Target, a DUF3168 domain-containing protein from Vagococcus: MEQVNIKAVIVQLLGEFKTDGTLKQVKTDYPKSWNDFPTAIHRTSSKPYFVDADQKELQTQWHITIELYHNKSLTDIVKRISERFNDVRINLSDKDANTANLRRVILEAEFIVDNTLKIVYEK

Starting nanobody, numbered sequentially along the chain: QVQLQESGGGLVQPGGSLRLSCAASGTIWFLFYMGWYRQAPGKERELVASITSSGKPKYAESVEGRFTISRDNVKNTLYLQMNSLKPEDTAMYYCRDFIFSSWGQGTQVTVSS

Predicted starting complex, target first:
């Protein structure tokens, strides 16, 4: 049974924003120096949520984090990214990264994927 | 990257019915939010109906009660059942995958006597 790959979805989605110029860089690790803005740093993780008697992972719990950094307002960028995720709640945290007037918004989501029905839901 | 292919359009009389299909293919692993749009000549593209991955629909006021959106996530297919068609429903109809901002090529629906 093929597992839905949410990491690949996030990579492709953020890649579209890089291609259209909304994001200057998309990374999975913090840069050693902050020269490119806006920058997105993303992380995904998963664990089994429901496994049947045959050891098939029928449901997977996913956690995603997208950190956005910019030296200007992030409001429009947050809106454009958040609008793509109508199926799940996106939690926002806005922490002052006040180093060279740097702004940071963290978008975080946790949800369950049913790998058979191809649906997304929350606990 | 997702590729979308609409079908099921055609010529139909007022009061008639059509069923549109949209097959999704390519590197699609999961379809979150999908919708049907339409564009009549000289007008802007407008949202007709949308549906979440779990099947919760929303409709434009002009089509509510007449159109039904549905999806088969296993087949990666989106449907639009159009009943009680009116001449103002004449347009090119497009499906859209919102997570990847993808559009199909469109299928023409023409309602005339």
């Amino acid at each position: 049974m093929e597992q839905v790959n949410i990491k690949a979805v996030i990579v492709q989605l953020l890649g579209e924003f890089k291609t259209d110029g909304t994001l200057k860089q998309v990374k999975t690790d913090y840069p050693k120096s902050w020269n490119d803005f806006p920058t997105a740093i993303h992380r995904t993780s998963s664990k089994p949520y429901f496994v049947d008697a045959d050891q098939k992972e029928l449901q997977t719990q996913w956690h995603i984090t997208i950190e956005l950094y910019h030296n200007k307002s992030l409001t429009d960028i947050v809106k454009r990214i958040s609008e793509r995720f109508n199926d799940v709640r996106i939690n926002l945290s806005d922490k002052d990264a006040n180093t060279a007037n740097l702004r940071r918004v963290i978008l975080e989501a946790e949800f369950i994927v049913d790998n058979t029905l191809k649906i997304v839901y929350e606990k | 990257q997702v590729q979308l292919q609409e079908s099921g359009g055609g010529l139909v009389q007022p009061g008639g019915s059509l069923r549109l299909s949209c097959a999704a293919s390519g590197t699609i692993w999961f379809l979150f939010y999908m919708g049907w749009y339409r564009q009549a000549p000289g007008k802007e593209r407008e949202l007709v109906a949308s549906i979440t991955s779990s099947g919760k629909p929303k409709y434009a006021e002009s089509v509510e009660g007449r159109f039904t959106i549905s999806r088969d996530n296993v087949k990666n297919t989106l449907y639009l059942q159009m009943n009680s068609l009116k001449p103002e429903d004449t347009a090119m109809y497009y499906c859209r995958d919102f997570i990847f901002s993808s559009w199909g090529q469109g299928t023409q629906v023409t309602v005339s006597s």

All structures and binding effects described here come from computation rather than measurement.

## Step 1

Following Tyr33Asn in CDR1 and Phe98Asp and Phe100Glu in CDR3, the nanobody is predicted to bind more weakly. Three aromatic rings give way to polar or acidic groups, but neither design has a reliable pose, so contacts cannot explain the decline. The starting design remains the incumbent, the best so far.

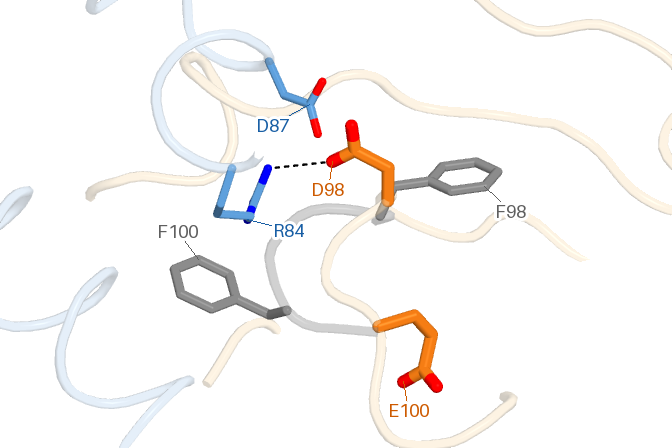
Phe100Glu and Phe98Asp near target Arg84 and Asp87, old binder overlaid on the new pose, with old side chains gray, new ones orange and target residues blue. Dashes in these pictures mark polar contacts in a single prediction; the text counts only contacts that most of the models share.

## Step 2

I'd call Trp29Leu in CDR1, with Ser53Asn and Ser54Arg in CDR2, a predicted winner, and all three carry forward. A credible pose appears. Asn53 rests on target Ile119 and hydrogen-bonds to the backbone of target Val120, while Arg54 lies against target Tyr121. Leu29 makes no lasting contact. The longer CDR2 side chains plausibly reach this target strand better than serines, though no replacement is tested alone.

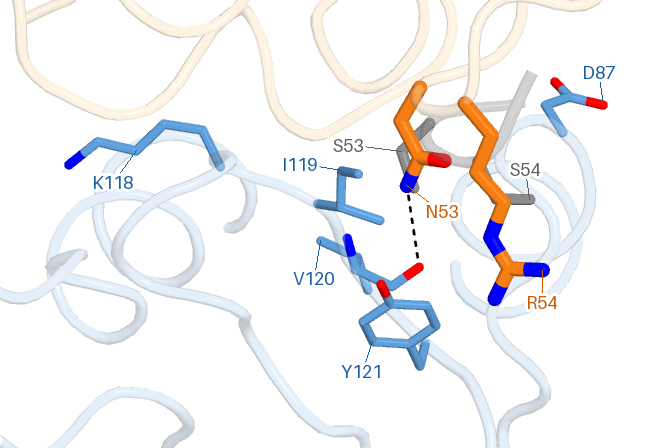
Ser53Asn and Ser54Arg beside target Asp87 and Lys118 through Tyr121.

## Step 3

The Arg54His and Phe100Tyr replacements severely compromise predicted affinity. In the incumbent, Arg54 meets target Tyr121, and Phe100 lies on a target helix, across Val9, Gln12, Leu13 and Glu16. The variant has no dependable pose. Histidine may lack the reach, or tyrosine's hydroxyl may suit the partly hydrophobic helix face poorly.

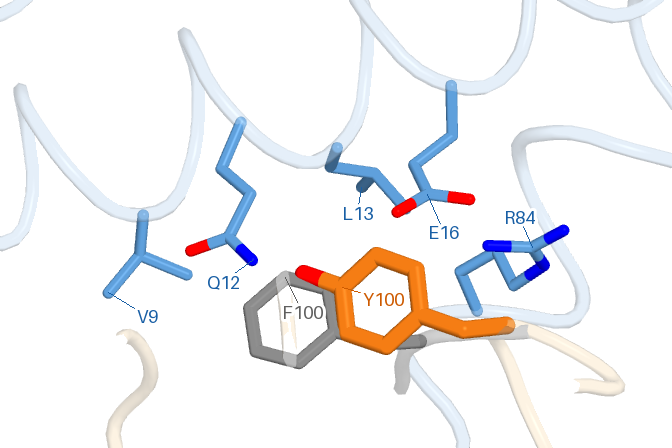
Phe100Tyr with target Val9, Gln12, Leu13, Glu16 and Arg84.

## Step 4

Incorporating Tyr33His, Ile99Leu and Phe100Asp is expected to reduce affinity sharply. Previously, Tyr33 grazes target Asp87, and Ile99 contacts target Leu13 and Arg84, hydrogen-bonding to the latter through its backbone. Now the pose is uncertain. Asp100 is a reasonable suspect, since it would replace the helix-covering ring with a negative charge near target Glu16.

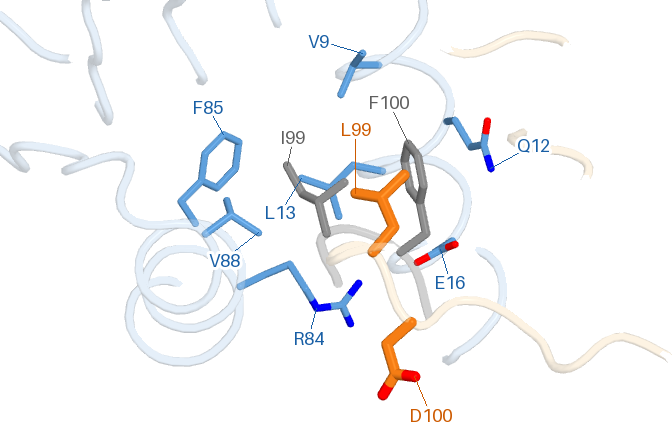
Ile99Leu and Phe100Asp overlaid on the earlier pose, near target Val9, Leu13, Glu16 and Arg84.

## Step 5

The Ile99Tyr and Ser102His variant underperforms the incumbent in predicted binding. Both replacements add bulk to CDR3, where Ile99 sits against target Leu13 and Arg84 and Ser102 just brushes target Glu16. Crowding is possible, but the variant offers no trustworthy pose in which to check.

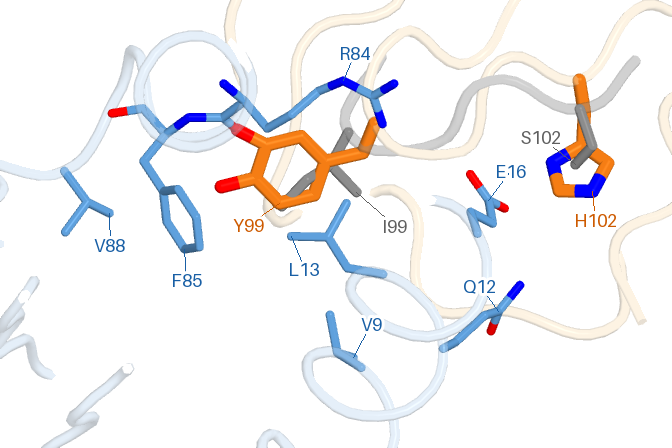
Ile99Tyr and Ser102His near target Leu13, Glu16 and Arg84.

## Step 6

The Tyr33Lys variant is predicted to bind better and becomes the incumbent. Where tyrosine only skims target Asp87, lysine settles against target Asn86 and forms a backbone hydrogen bond to Asp87. This single replacement earns the credit itself. A slender, flexible side chain probably lets CDR1 sit closer to this polar target loop.

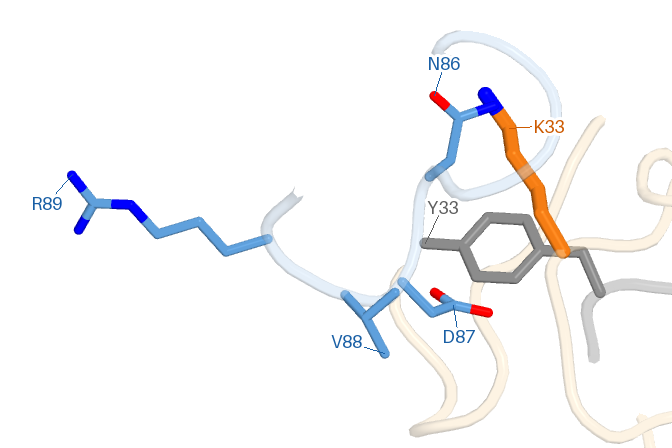
Tyr33Lys beside target Asn86, Asp87, Val88 and Arg89.

## Step 7

Following Lys33His and Thr52Asn, modelled binding is weaker. His33 keeps the backbone bond to target Asp87 and adds packing and another hydrogen bond there, but gives up target Asn86. Position 52, in CDR2, hardly reaches Asp87 with either residue. The Asn86 contact may matter more than extra bonding to Asp87.

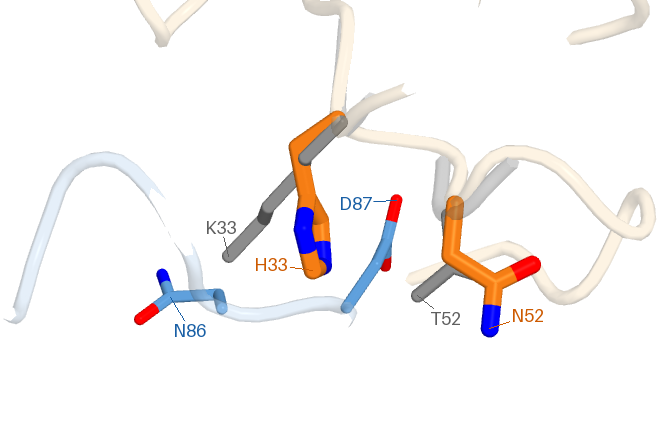
Lys33His and Thr52Asn with target Asn86 and Asp87.

## Step 8

I'd call Ile28Gly with Phe30Ile a winner for predicted binding, and both are kept. Ile28 had rested on target Val9 and Phe30 had grazed target Lys118, yet neither new residue holds a steady contact. Elsewhere, nanobody Val2 gains a backbone hydrogen bond to target Gln12. A less bulky CDR1 may seat more easily, but the local contacts do not explain the gain.

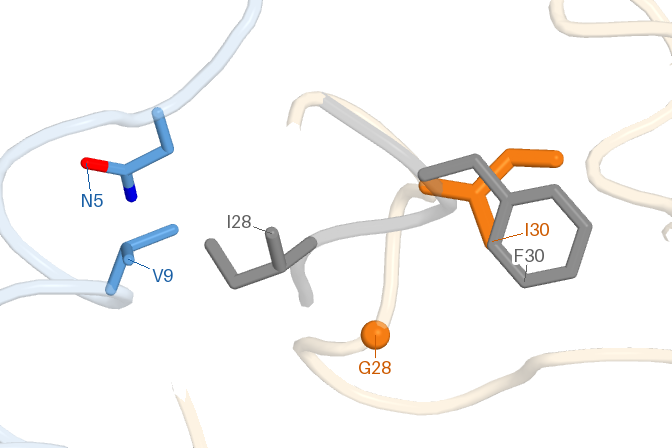
Phe30Ile and Ile28Gly near target Asn5 and Val9.

## Step 9

Together, Thr52Ile, Ile99Thr and Ser101Asp badly compromise predicted affinity. Ile52 gains packing on target Asp87. Thr99 keeps the backbone bond to target Arg84 and adds another hydrogen bond, but loses isoleucine's packing on Arg84 and Phe85. Asp101 abandons serine's bonds to target Glu16 and only brushes Arg84.

Nanobody Gln1 takes over from Val2 at target Gln12, and Asn53 loses its bond to target Lys118. Losing hydrophobic bulk at position 99 is one plausible cost.

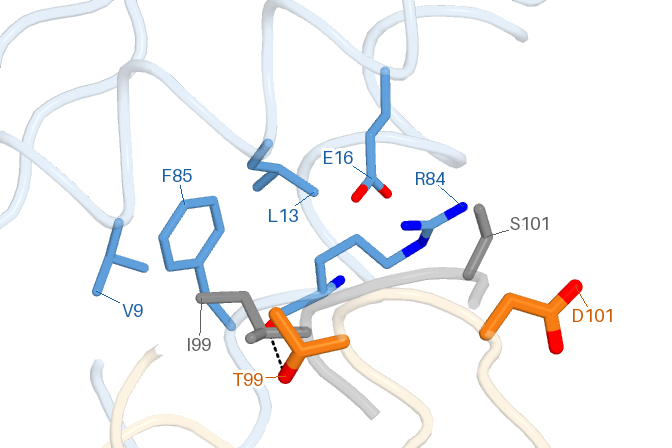
Ile99Thr and Ser101Asp near target Glu16, Arg84 and Phe85.

## Step 10

Incorporating Phe32Leu alone is predicted to reduce affinity greatly. The CDR1 phenylalanine presses against target Asp87, which leucine scarcely reaches. Nanobody Ile30 picks up target Val4, Lys118 and Val120, but Leu31 leaves target Val4, and the backbone bonds from Lys33 to target Asp87 and Val2 to target Gln12 disappear. In this setting, the ring seems to brace its neighbors.

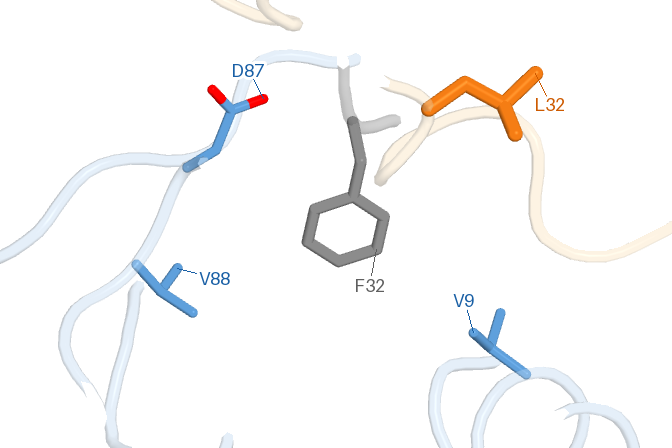
Phe32Leu with target Val9, Asp87 and Val88.

## Step 11

The Thr27Asp, Phe32Leu and Phe100Tyr variant falls far below the incumbent in computed binding. The pose shifts. Position 27 in CDR1 trades target Ala8 and Gln12 for Val4 and Asn5, and Leu32 moves from target Asp87 to Arg84. Of Phe100's helix partners, Tyr100 retains only Gln12. New contacts from nanobody Ile30 and Leu31 apparently cannot offset this and the lost backbone bonds of Val2 and Lys33.

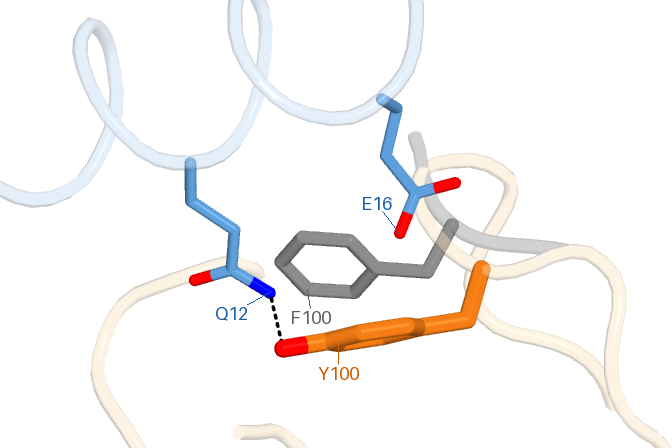
Phe100Tyr near target Gln12 and Glu16, old binder overlaid on the new pose.

## Step 12

The Phe32Leu and Asn53Ser variant is expected to bind far worse. Besides removing the ring from target Asp87, it disturbs a hub: Asn53 nestles against target Asp87, Ile119 and Val120, bonds to Asp87 through its own backbone, and hydrogen-bonds to the backbones of target Lys118 and Val120. Serine is probably too short to do all this, and no convincing pose remains. However, Phe32Leu alone is already costly.

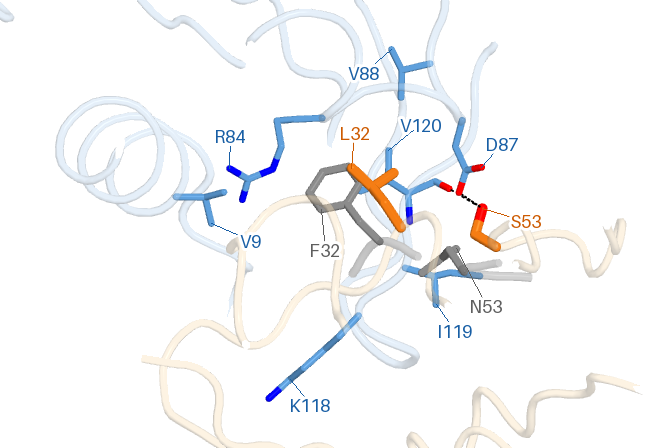
Asn53Ser and Phe32Leu near target Asp87, Lys118, Ile119 and Val120.

## Step 13

Following Thr52Asn, Arg54Lys and Ser102Glu, predicted binding is much weaker. Asn52 packs against target Asp87, but Lys54 loses arginine's bond to the target Val120 backbone, suggesting that positive charge alone is insufficient. Glu102 brings a like charge close to target Glu16, which serine only grazed. Lys33 and Asn53 also lose their backbone bonds to target Asp87, and Asn53 its bond to target Lys118.

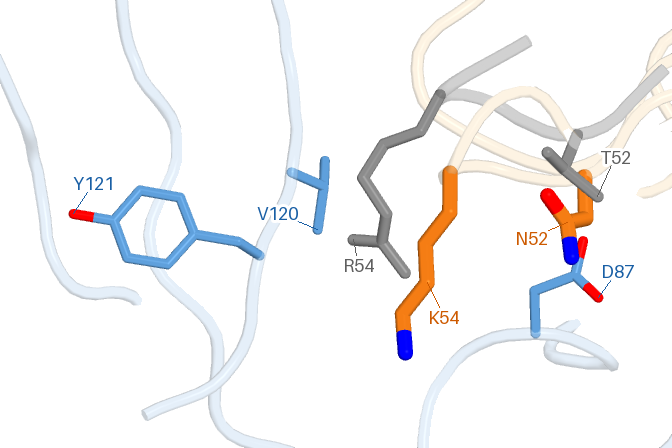
Arg54Lys and Thr52Asn with target Asp87, Val120 and Tyr121.

## Step 14

I'd call Ile30Gly, Lys33Arg and Phe100Trp a losing combination for predicted binding. Gly30 brushes target Lys118, where isoleucine had no steady contact, and Trp100 covers the same helix residues as phenylalanine. Arg33 keeps target Asn86 but exchanges the backbone bond to Asp87 for a salt bridge.

Nanobody Thr52 replaces Asn53 in packing on Asp87, Val2 loses its bond to target Gln12, and nanobody Arg96 approaches target Arg84. That repulsion and the lost bonds may outweigh the salt bridge.

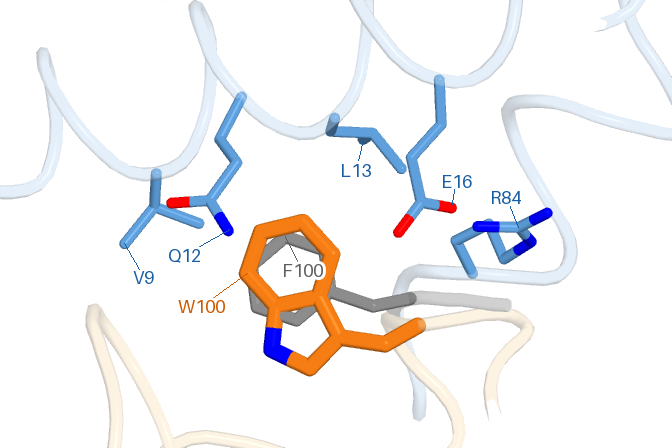
Phe100Trp against target Val9, Gln12, Leu13, Glu16 and Arg84.

## Step 15

The Asn53Asp, Phe100His and Ser101Asp replacements drastically compromise computed affinity, leaving the pose unresolved. Aspartate at 53 cannot donate asparagine's side-chain hydrogen bonds to the target strand, and would sit near acidic target Asp87. Histidine offers a smaller, more polar ring to the target helix, and Ser101's hydroxyl near target Glu16 is gone. The blame cannot be divided.

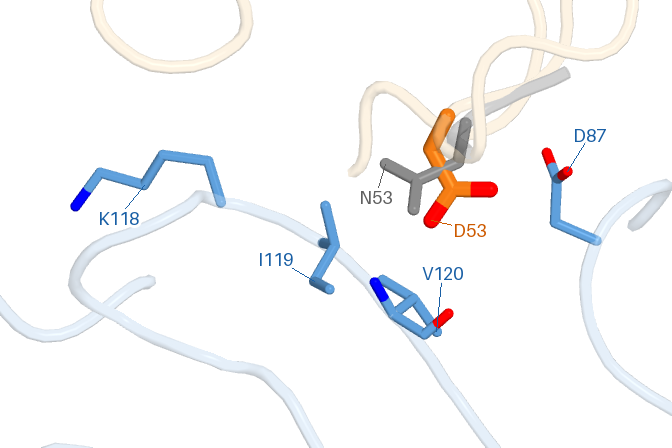
Asn53Asp overlaid on the earlier pose, beside target Asp87, Lys118, Ile119 and Val120.

## Step 16

Incorporating Phe32Leu, Asn53Ser and Phe98Gly is expected to reduce affinity steeply. This repeats step 12 while also removing a ring that lightly touches target Arg84 and Asn86. Again no reliable pose emerges, so we learn little about position 98 itself.

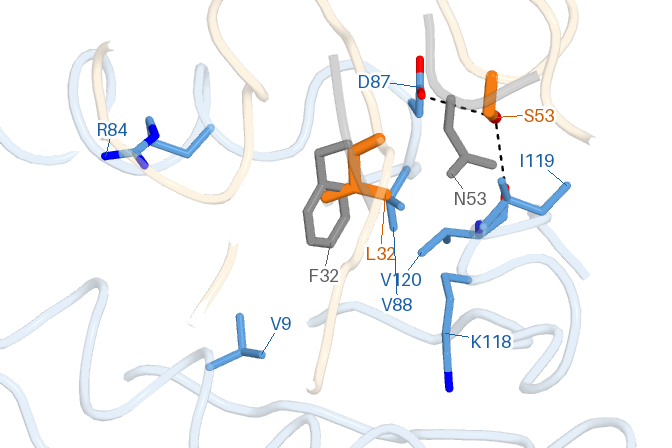
Asn53Ser and Phe32Leu near target Arg84, Asp87 and Lys118 through Val120.

## Step 17

The Asn53Trp, Phe98Trp and Phe100Tyr variant trails the incumbent badly in predicted binding. All three side chains grow, at the target's strand, its Arg84 region and its Val9 helix respectively, and the pose becomes uncertain. Tryptophan probably cannot fit where Asn53's compact amide bonds to the strand, though the other replacements may contribute.

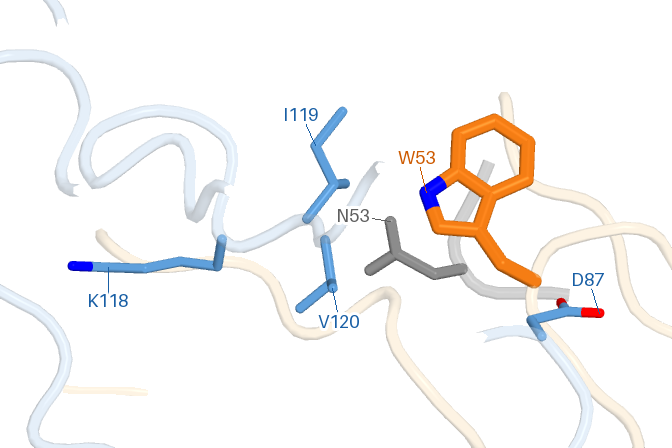
Asn53Trp beside target Asp87, Lys118, Ile119 and Val120.

## Step 18

The Phe32Leu, Ile99Leu and Ser101Asp variant is predicted to bind better and becomes the incumbent. Leu32 now packs on both target Asp87 and Val120. Leu99 keeps the packing and backbone bond at target Arg84 but leaves Phe85, while Asp101 trades serine's bonds to target Glu16 for a slight touch on Arg84. Nanobody Ile30 gains target Val4 as Leu31 loses it, and Val2's bond to target Gln12 goes.

Each replacement has appeared in a losing variant, Phe32Leu even by itself. Unlike in step 10, Lys33's backbone bond survives, so the CDR3 replacements may let CDR1 settle differently.

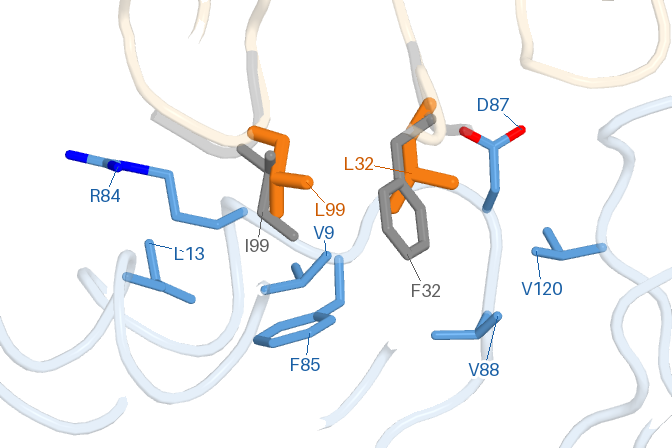
Ile99Leu and Phe32Leu near target Leu13, Arg84, Asp87 and Val120.

## What the predictions favor

The best design overall combines steps 2, 6, 8 and 18, with a confidently modelled interface and far better predicted binding than the start: QVQLQESGGGLVQPGGSLRLSCAASGTGLILLKMGWYRQAPGKERELVASITNRGKPKYAESVEGRFTISRDNVKNTLYLQMNSLKPEDTAMYYCRDFLFDSWGQGTQVTVSS

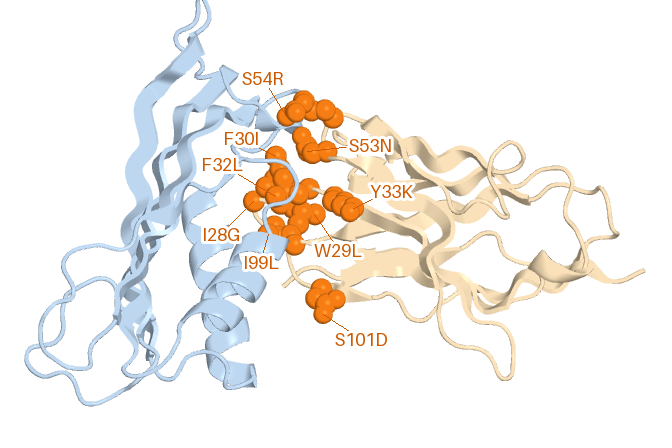
The final complex, with the target pale blue, the binder pale orange and side chains that differ from the start as orange spheres.

On the target's Lys118 to Tyr121 strand, the predictions favor hydrogen bonds to the backbone, supplied by a compact amide at nanobody position 53 and arginine at 54, supported by framework Asn73. Ile30 adds hydrophobic packing on target Val4, Lys118 and Val120. At the target's Asn86 and Asp87 loop, they favor Lys33, the only residue tried there that shows both the Asn86 packing and the backbone bond. Position 32 suits a hydrophobic side chain, with leucine favored only alongside Leu99 and Asp101.

On the target's helices, they favor Phe100 across Val9, Gln12, Leu13 and Glu16, and a branched hydrophobic residue at 99 whose backbone bonds to Arg84. Nanobody Gln1 adds a backbone bond to target Gln12.

The predictions argue against replacing Asn53, Arg54 or Phe100, bringing acids close to target Glu16, and crowding positive charge near target Arg84. Most of those warnings come from combined replacements, and position 32 shows how much a replacement's predicted effect can depend on its company.